# Minibinder mutations against a GIY-YIG nuclease family protein

The target is a GIY-YIG nuclease family protein from Alphaproteobacteria.

Target sequence: MPRTFYVYILASGPCGWLYVGMTNDLIRRVSEHKEGMVPGYTAERGIHQLVWYETHQYVDQAILREKRIKRWLREWKFALVEKDNPRWLDLYGEAKVRLGPGSAS

Starting binder: NEDDAFGYAEAYRQGRSAEELDRLLRRMTRQFRRYLAEGDLTDEEIRRMRAALADVRRERRRKRQ

Predicted structure:
């Protein structure tokens, strides 16, 4: 059964504090961060803006990718974000439209 | 203009001293070499990391002039 997995980066703002995560439901997970339902580091630092994500077909690939990116210096993460999102826009709204409930097919 | 996309990372580096950029370059270089040795970087990632290193080197040169 095909499934989609996401590796993503949240930010507190341009070149701000960063959080790297992995999920099989990007919209729900990011909404949980924005609503303060994820206690700890991100809630304490206001890290709620979705600034980057990529899709993976296999969970093992997503897990390895997340682990690699988590260990990168923040400067490497800046370069990753700015390749496709140089203005550090919050991609949550666009992602909801693209990945919303009607996008399962 | 859009072709001259000016990233916030470049502005952030412009606010750093030459000494801070030198320390940053040493850390970035050490980590890049480690990742290359591990063999886990894609060709695209290698290109991006080399470009990021070049940007920092360029800013350090600018600060020394």
């Amino acid at each position: 059964m095909p499934r989609t997995f996401y590796v993503y980066i949240l930010a507190s703002g341009p070149c701000g504090w960063l959080y790297v995560g992995m999920t099989n439901d990007l919209i729900r997970r990011v909404s949980e961060h924005k609503e303060g339902m994820v206690p700890g580091y991100t809630a304490e630092r206001g890290i709620h803006q979705l600034v980057w994500y990529e899709t993976h077909q296999y969970v093992d690939q997503a897990i390895l990718r997340e682990k690699r990116i988590k260990r990168w210096l923040r400067e490497w993460k800046f370069a990753l974000v700015e390749k496709d999102n140089p203005r550090w826009l919050d991609l949550y709204g666009e992602a909801k439209v693209r990945l919303g409930p009607g996008s399962a097919s | 203009n859009e072709d001259d996309a000016f990233g916030y990372a470049e502005a952030y580096r412009q606010g750093r001293s030459a000494e801070e950029l030198d320390r940053l370059l040493r850390r970035m270089t050490r980590q890049f070499r480690r990742y290359l040795a591990e063999g886990d970087l894609t060709d695209e990632e290698i290109r991006r990391m080399r470009a990021a290193l070049a940007d920092v080197r360029r800013e350090r040169r600018r600060k020394r002039q």

Every structure here is computed, and every verdict on binding is a prediction from a modeled interface rather than a measurement.

## Step 1: p.Arg27Val

Should you prioritize p.Arg27Val when choosing binders to make? No, predicted binding falls below the starting design, which remains the baseline. In helix 2, the binder's Arg27 rests against target Leu73. The valine variant has no reliable pose, so its contacts cannot explain the loss.

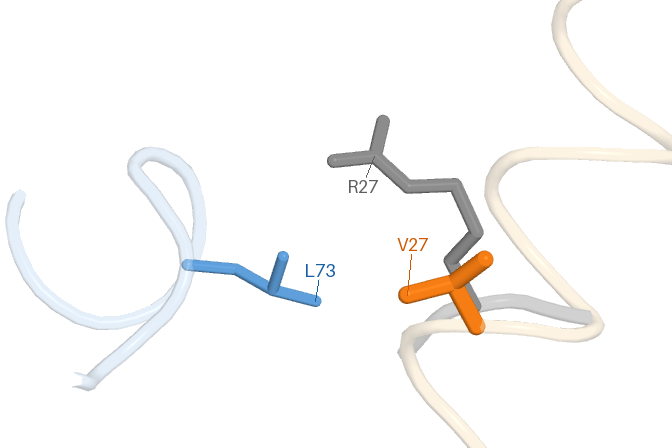
The p.Arg27Val site beside target Leu73, with the old side chain gray, the new one orange and the target residue blue. Only one of the repeated predictions is pictured each time, with dashes for its possible hydrogen bonds; the text goes by what most predictions agree on, which may be fewer bonds.

## Step 2: p.Gln31Pro + p.Asp40Ala

Is p.Gln31Pro + p.Asp40Ala predicted to improve on the baseline? No, it is a large setback. Binder Gln31 hydrogen-bonds to target Trp76 and the Leu73 backbone, while binder Asp40, in a loop, has a backbone hydrogen bond with target Arg68. The variant cannot be placed confidently. Proline may disturb helix 2, but neither mutation is tested alone.

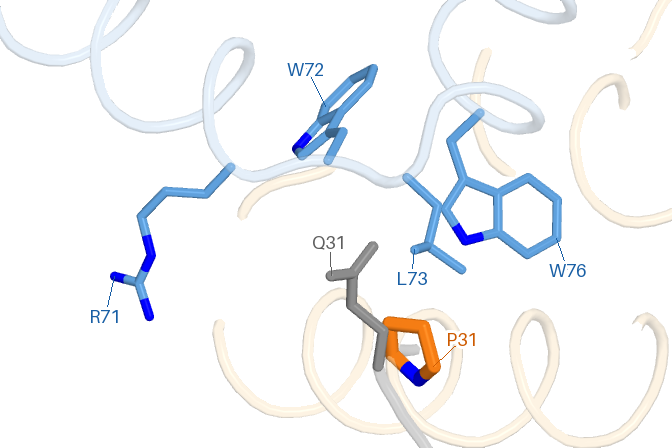
The p.Gln31Pro site with target Arg71, Trp72, Leu73 and Trp76.

## Step 3: p.Ala52Tyr

Following p.Ala52Tyr, how does the binder compare with the baseline? It is predicted to bind worse. Ala52, in binder helix 3, sits against target Trp76. A rigid aromatic ring may be awkward to fit here, though there is no dependable pose to confirm this.

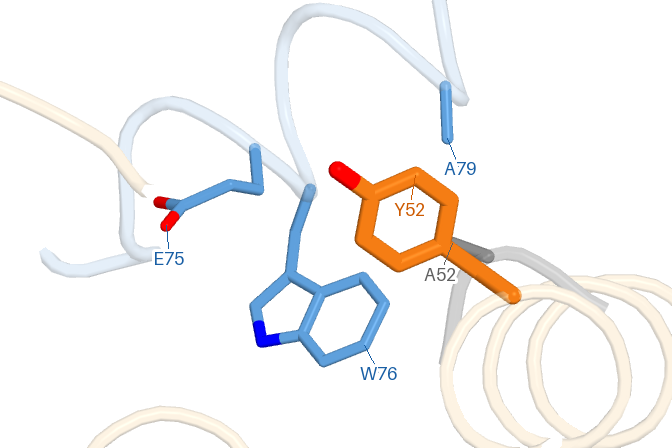
The p.Ala52Tyr site with target Glu75, Trp76 and Ala79.

## Step 4: p.Ala9Arg + p.Met49Gln

Does p.Ala9Arg + p.Met49Gln deserve priority? No, predicted binding drops sharply. Binder Ala9, in helix 1, touches target Phe78, and binder Met49, in helix 3, lies against target Trp72 and Trp76. The new pose is uncertain. Both mutations put polar groups where nonpolar ones meet aromatic rings, so either could be costly.

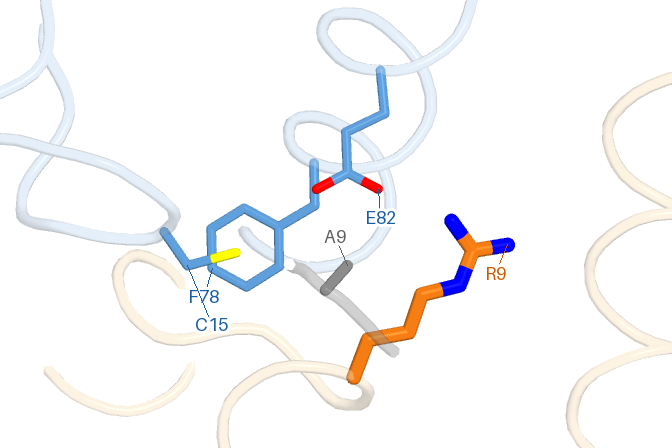
The p.Ala9Arg site, overlaid on the baseline pose, with target Cys15, Phe78 and Glu82.

## Step 5: p.Glu45Asp

Is p.Glu45Asp expected to be an improvement? Yes, and it becomes the baseline. In helix 3, binder Glu45 forms salt bridges with target Arg65 and Arg68 and touches Trp72. Aspartate, one carbon shorter, keeps the Arg65 and Trp72 contacts.

The pose shifts: binder Tyr8 loses its backbone hydrogen bond with target Glu82, and binder Asp40 now pairs with target Arg68 and Arg71. The shorter acid may let the binder settle more favorably.

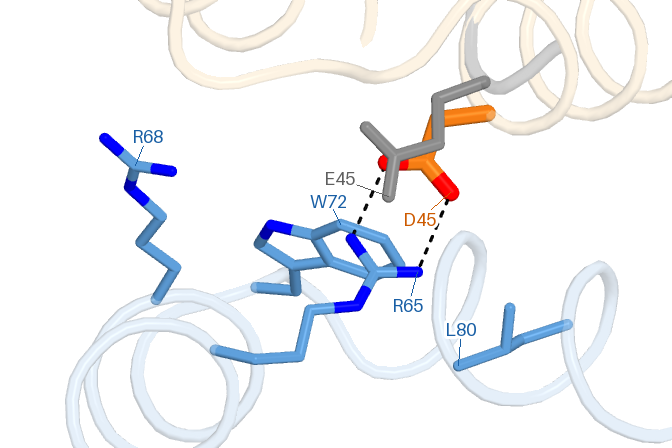
The p.Glu45Asp site with target Arg65, Arg68, Trp72 and Leu80.

## Step 6: p.Tyr8Ala + p.Asp45Glu

How does the binder fare after p.Tyr8Ala + p.Asp45Glu? Modeled binding is much worse than the baseline's. Alanine removes the helix 1 ring that leans on target Trp88, glutamate undoes the previous step beside target Arg65, and no trustworthy pose emerges. The loss exceeds the previous gain, suggesting that binder Tyr8 contributes too.

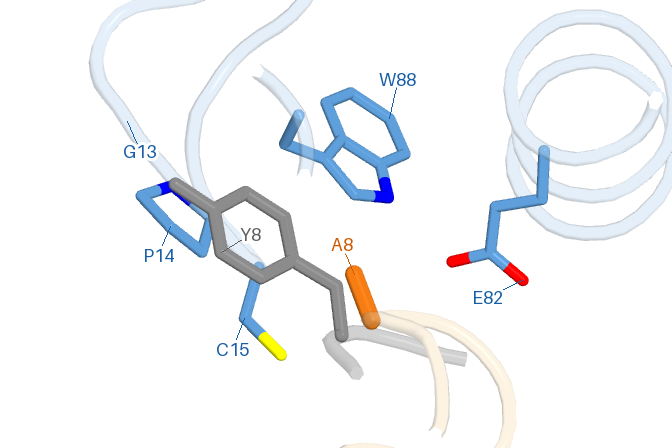
The p.Tyr8Ala site with target Pro14, Glu82 and Trp88.

## Step 7: p.Gln31Trp + p.Leu53Met

Is p.Gln31Trp + p.Leu53Met predicted to beat the baseline? No, it falls far behind. Binder Gln31 hydrogen-bonds to target Trp76 and the backbone of Arg71 and Leu73, while binder Leu53, in helix 3, also meets target Trp76. Bulky tryptophan probably cannot reproduce glutamine's bonds, but the pose is unresolved and methionine may share the blame.

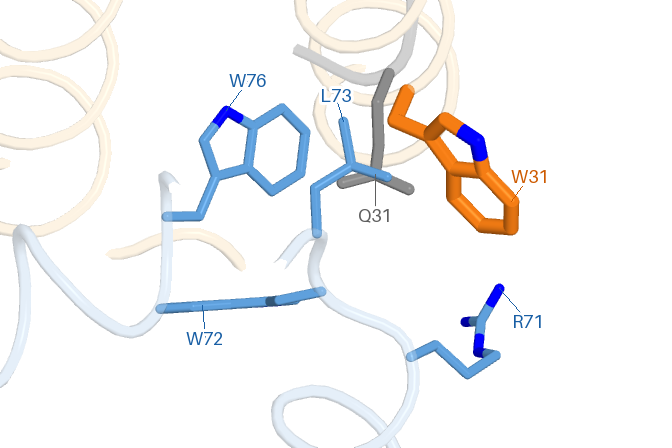
The p.Gln31Trp site with target Arg71, Trp72, Leu73 and Trp76.

## Step 8: p.Tyr8Phe + p.Met28Phe

Should p.Tyr8Phe + p.Met28Phe be high on your list? No, expected binding falls steeply. Binder Tyr8, beside target Trp88, loses its hydroxyl. Binder Met28, which reaches from helix 2 to target Leu73, Glu75 and Trp76, becomes a stiffer ring. Crowding there is plausible, but with paired mutations and no reliable pose, the cause stays open.

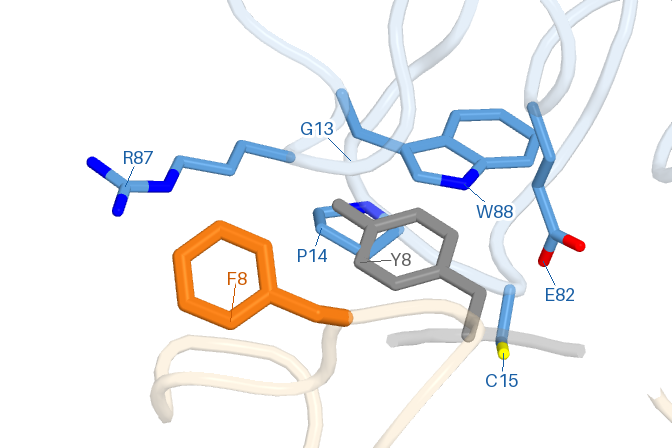
The p.Tyr8Phe site with target Pro14, Glu82, Arg87 and Trp88.

## Step 9: p.Asp40Ala + p.Ala52Leu

Following p.Asp40Ala + p.Ala52Leu, how does the binder compare? It is predicted to bind far better, and both mutations join the baseline. Binder Ala40 gives up salt bridges to target Arg68 and Arg71 but still touches Arg68. Binder Leu52 reaches target Glu75 as well as Trp76.

Leucine may cover the tryptophan more fully than alanine while fitting more easily than tyrosine, although its contribution is not isolated. The result also points toward proline as the likelier problem in step 2.

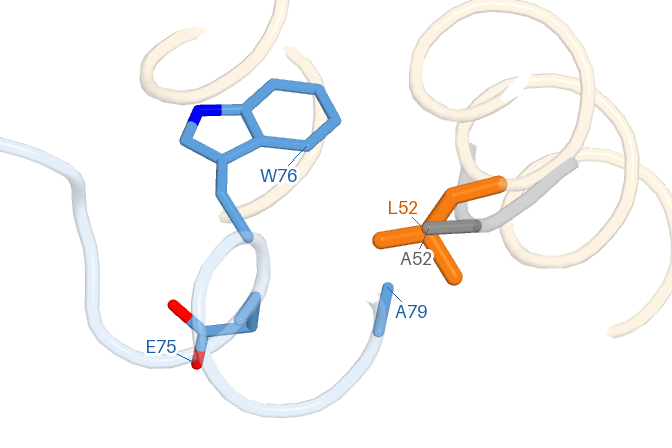
The p.Ala52Leu site with target Glu75, Trp76 and Ala79.

## Step 10: p.Glu38Pro

Is p.Glu38Pro worth prioritizing? No, predicted binding is much weaker. Neither residue at binder position 38 holds a lasting contact with the target, and binder Arg48 gains one with target Lys83, so the contacts do not explain the loss. Proline may distort the end of helix 2.

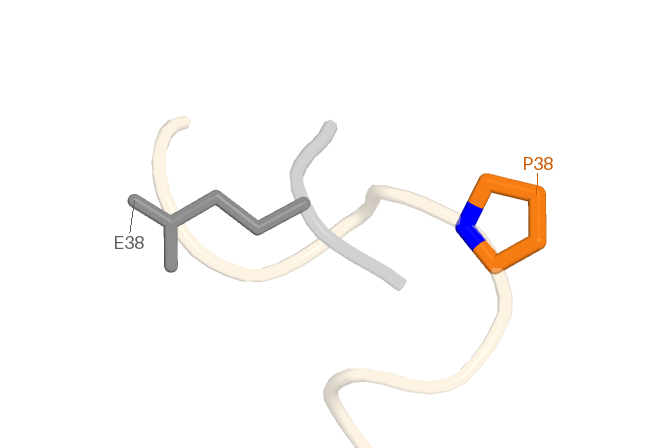
The p.Glu38Pro site, with the old binder overlaid on the new pose and no target residue near enough to draw.

## Step 11: p.Ala9Phe + p.Tyr35Leu

Is p.Ala9Phe + p.Tyr35Leu a predicted improvement? Yes, and both mutations carry forward. Binder Phe9 keeps alanine's contacts with target Phe78 and Glu82 and adds Glu75. In helix 2, binder Leu35 stays against target Trp72 but loses tyrosine's hydrogen bond to the Arg71 backbone.

Elsewhere, binder Arg27 and Glu38 gain salt bridges to target Glu75 and Arg71, respectively, while binder Gln31 loses its bond to target Trp76. Broader packing and new charge pairs may outweigh the losses, though neither mutation can take the credit alone.

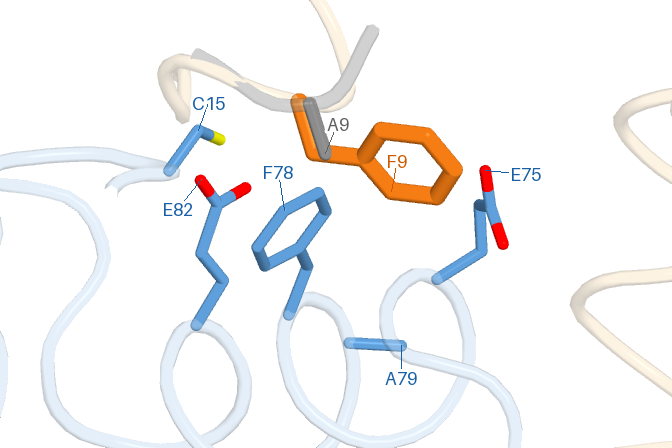
The p.Ala9Phe site with target Glu75, Phe78 and Glu82.

## Step 12: p.Arg27Gly + p.Met28Leu

Where does p.Arg27Gly + p.Met28Leu leave the binder? Predicted binding is comparable, so the baseline stands. Binder Gly27 loses the salt bridge to target Glu75 and only grazes Leu73, while binder Leu28 preserves the contact with target Trp76. Binder Gln31 regains its hydrogen bond to that tryptophan, which may compensate.

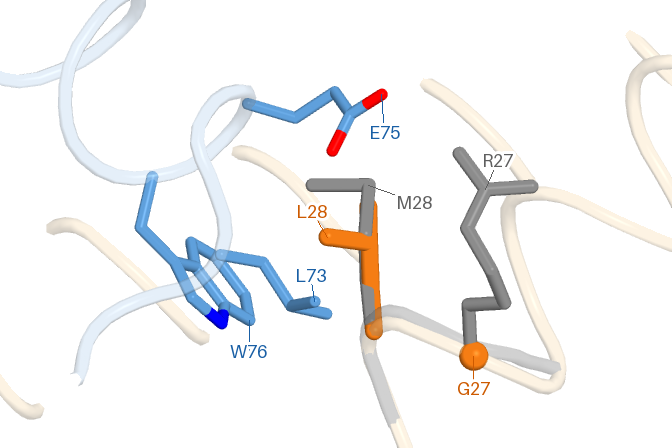
The p.Arg27Gly + p.Met28Leu sites with target Leu73, Glu75 and Trp76.

## Step 13: p.Arg27Tyr + p.Glu38Asp

Should you favor making p.Arg27Tyr + p.Glu38Asp? No, computed binding falls a long way. Tyrosine removes the charge paired with target Glu75, and aspartate shortens the reach toward target Arg71. No convincing pose results. Since step 12 tolerates losing the Glu75 bridge, tyrosine's bulk or the shorter acid seems a likelier cause.

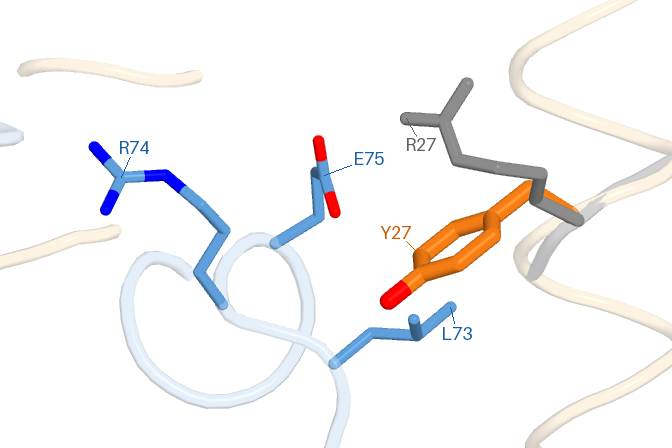
The p.Arg27Tyr site, overlaid on the baseline pose, with target Leu73, Arg74 and Glu75.

## Step 14: p.Leu52Tyr + p.Leu53Pro

Is p.Leu52Tyr + p.Leu53Pro expected to surpass the baseline? No, it ranks far below. Both binder positions keep touching target Trp76, and in a shifted pose Tyr52 adds target Phe78, Ala79 and a hydrogen bond to Glu82. However, binder Tyr8 loses contacts with target Glu82 and Arg87. Proline may strain helix 3, or tyrosine may push the binder out of position.

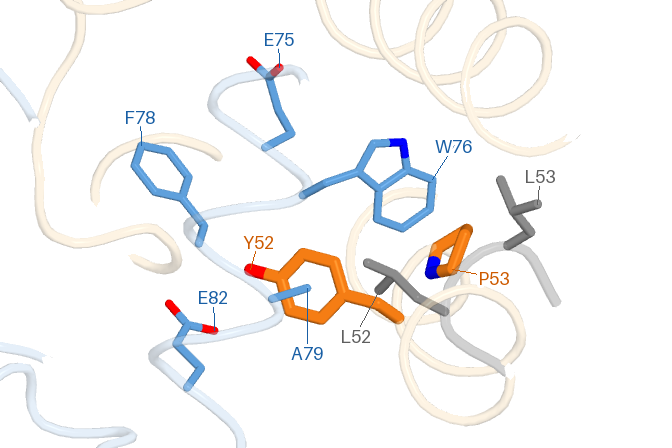
The p.Leu52Tyr + p.Leu53Pro sites with target Trp76, Phe78, Ala79 and Glu82.

## Step 15: p.Glu38Ala + p.Asp45Asn

How does p.Glu38Ala + p.Asp45Asn compare with the baseline? It is predicted to bind much worse. Binder Glu38 and Asp45 form salt bridges with target Arg71 and Arg65, respectively, and both replacements are neutral. The variant's placement is uncertain, but removing two acids probably weakens attraction to this basic patch.

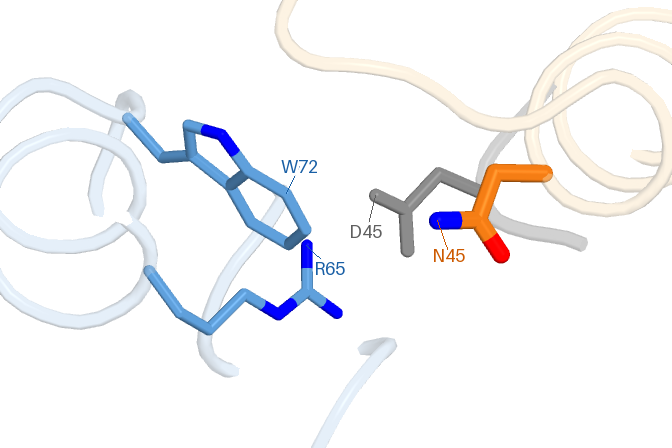
The p.Asp45Asn site, overlaid on the baseline pose, with target Arg65 and Trp72.

## Step 16: p.Met49Gly

Does p.Met49Gly merit priority? No, predicted binding drops greatly. Binder Met49 spans target Trp72 and Trp76, whereas glycine hardly reaches Trp76. Binder Asp45 also loses contact with target Trp72. Glycine likely leaves a hydrophobic gap and may loosen helix 3, and new contacts from binder Gln31 and Phe32 to target Trp76 do not make up for it.

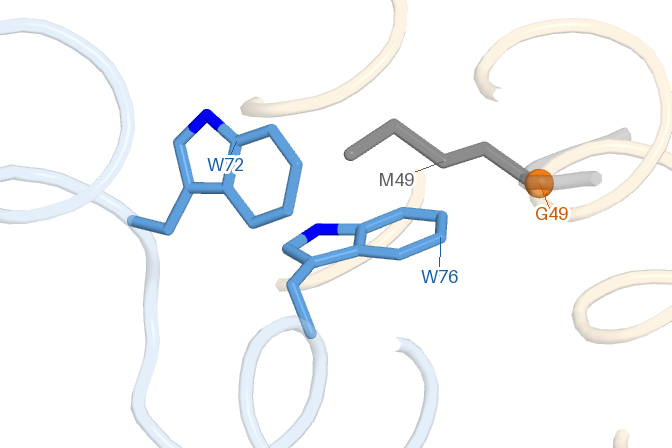
The p.Met49Gly site with target Trp72 and Trp76.

## Step 17: p.Asp4Gly + p.Leu41His

Is p.Asp4Gly + p.Leu41His predicted to be an advance? No, it is a setback. Both positions lie in binder loops. Gly4 loses a faint contact with target Pro86, while His41 keeps leucine's contact with target Trp72 and adds Arg68. Polar histidine may suit the tryptophan less well, but the contacts offer no clear explanation.

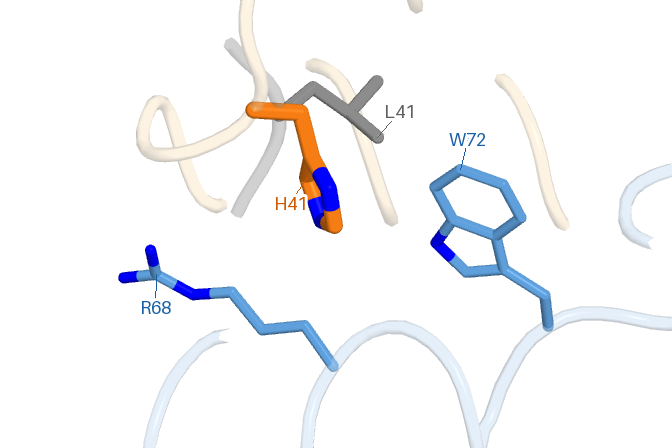
The p.Leu41His site with target Arg68 and Trp72.

## Step 18: p.Tyr8Asp + p.Leu52Val

Following p.Tyr8Asp + p.Leu52Val, how does the binder compare? It is expected to bind worse than the baseline. Binder Tyr8 nestles against target Pro14, Arg87 and Trp88, whereas aspartate loses that packing and sets a negative charge near target Glu82. The binder's smaller Val52 still touches target Trp76. Repulsion and reduced packing may both contribute.

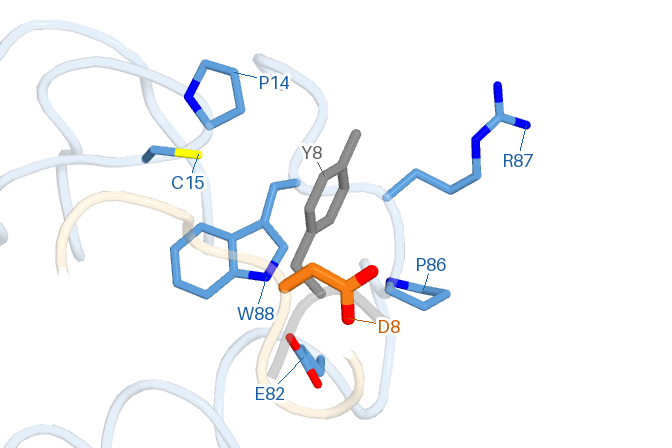
The p.Tyr8Asp site with target Pro14, Glu82, Arg87 and Trp88.

## p.Ala9Phe + p.Tyr35Leu + p.Asp40Ala + p.Glu45Asp + p.Ala52Leu

The baseline from step 11 ranks best overall, with predicted binding far better than the starting design's and a confidently modeled interface.

Final binder: NEDDAFGYFEAYRQGRSAEELDRLLRRMTRQFRRLLAEGALTDEDIRRMRALLADVRRERRRKRQ

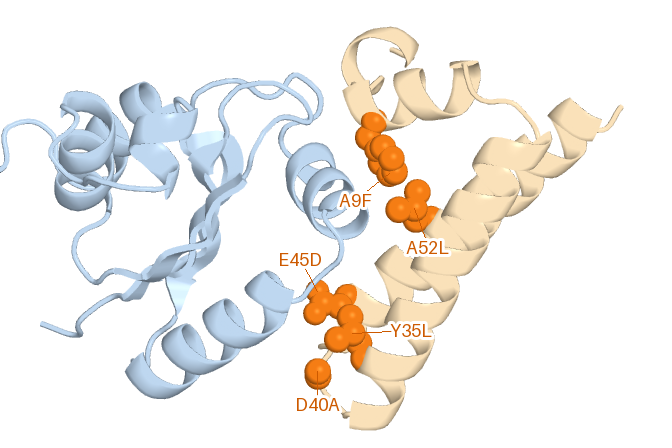
The whole final complex, with the target pale blue, the binder pale orange and side chains that differ from the start as orange spheres.

The predictions favor a binder that covers target Trp72 and Trp76 with nonpolar, nonaromatic side chains: Met28, Leu35, Leu41, Met49, Leu52 and Leu53. The evidence is most direct for Met49. On binder helix 1, they favor aromatic rings, with Tyr8 against target Pro14, Arg87 and Trp88, and Phe9 against target Phe78, although this rests on paired mutations.

Around that core, the favored design uses Gln31 to hydrogen-bond to the target backbone, and two acids, Asp45 and Glu38, to meet target Arg65 and Arg71. Aspartate ranks above glutamate at binder position 45. Salt bridges from binder positions 27 and 40 appear dispensable when the accompanying mutation suits.

The predictions argue against proline in the binder's helices, glycine at position 49 and tyrosine at 52. More tentatively, they disfavor large rings at 28 and 31, an acid near target Glu82, and neutralizing binder positions 38 and 45 together.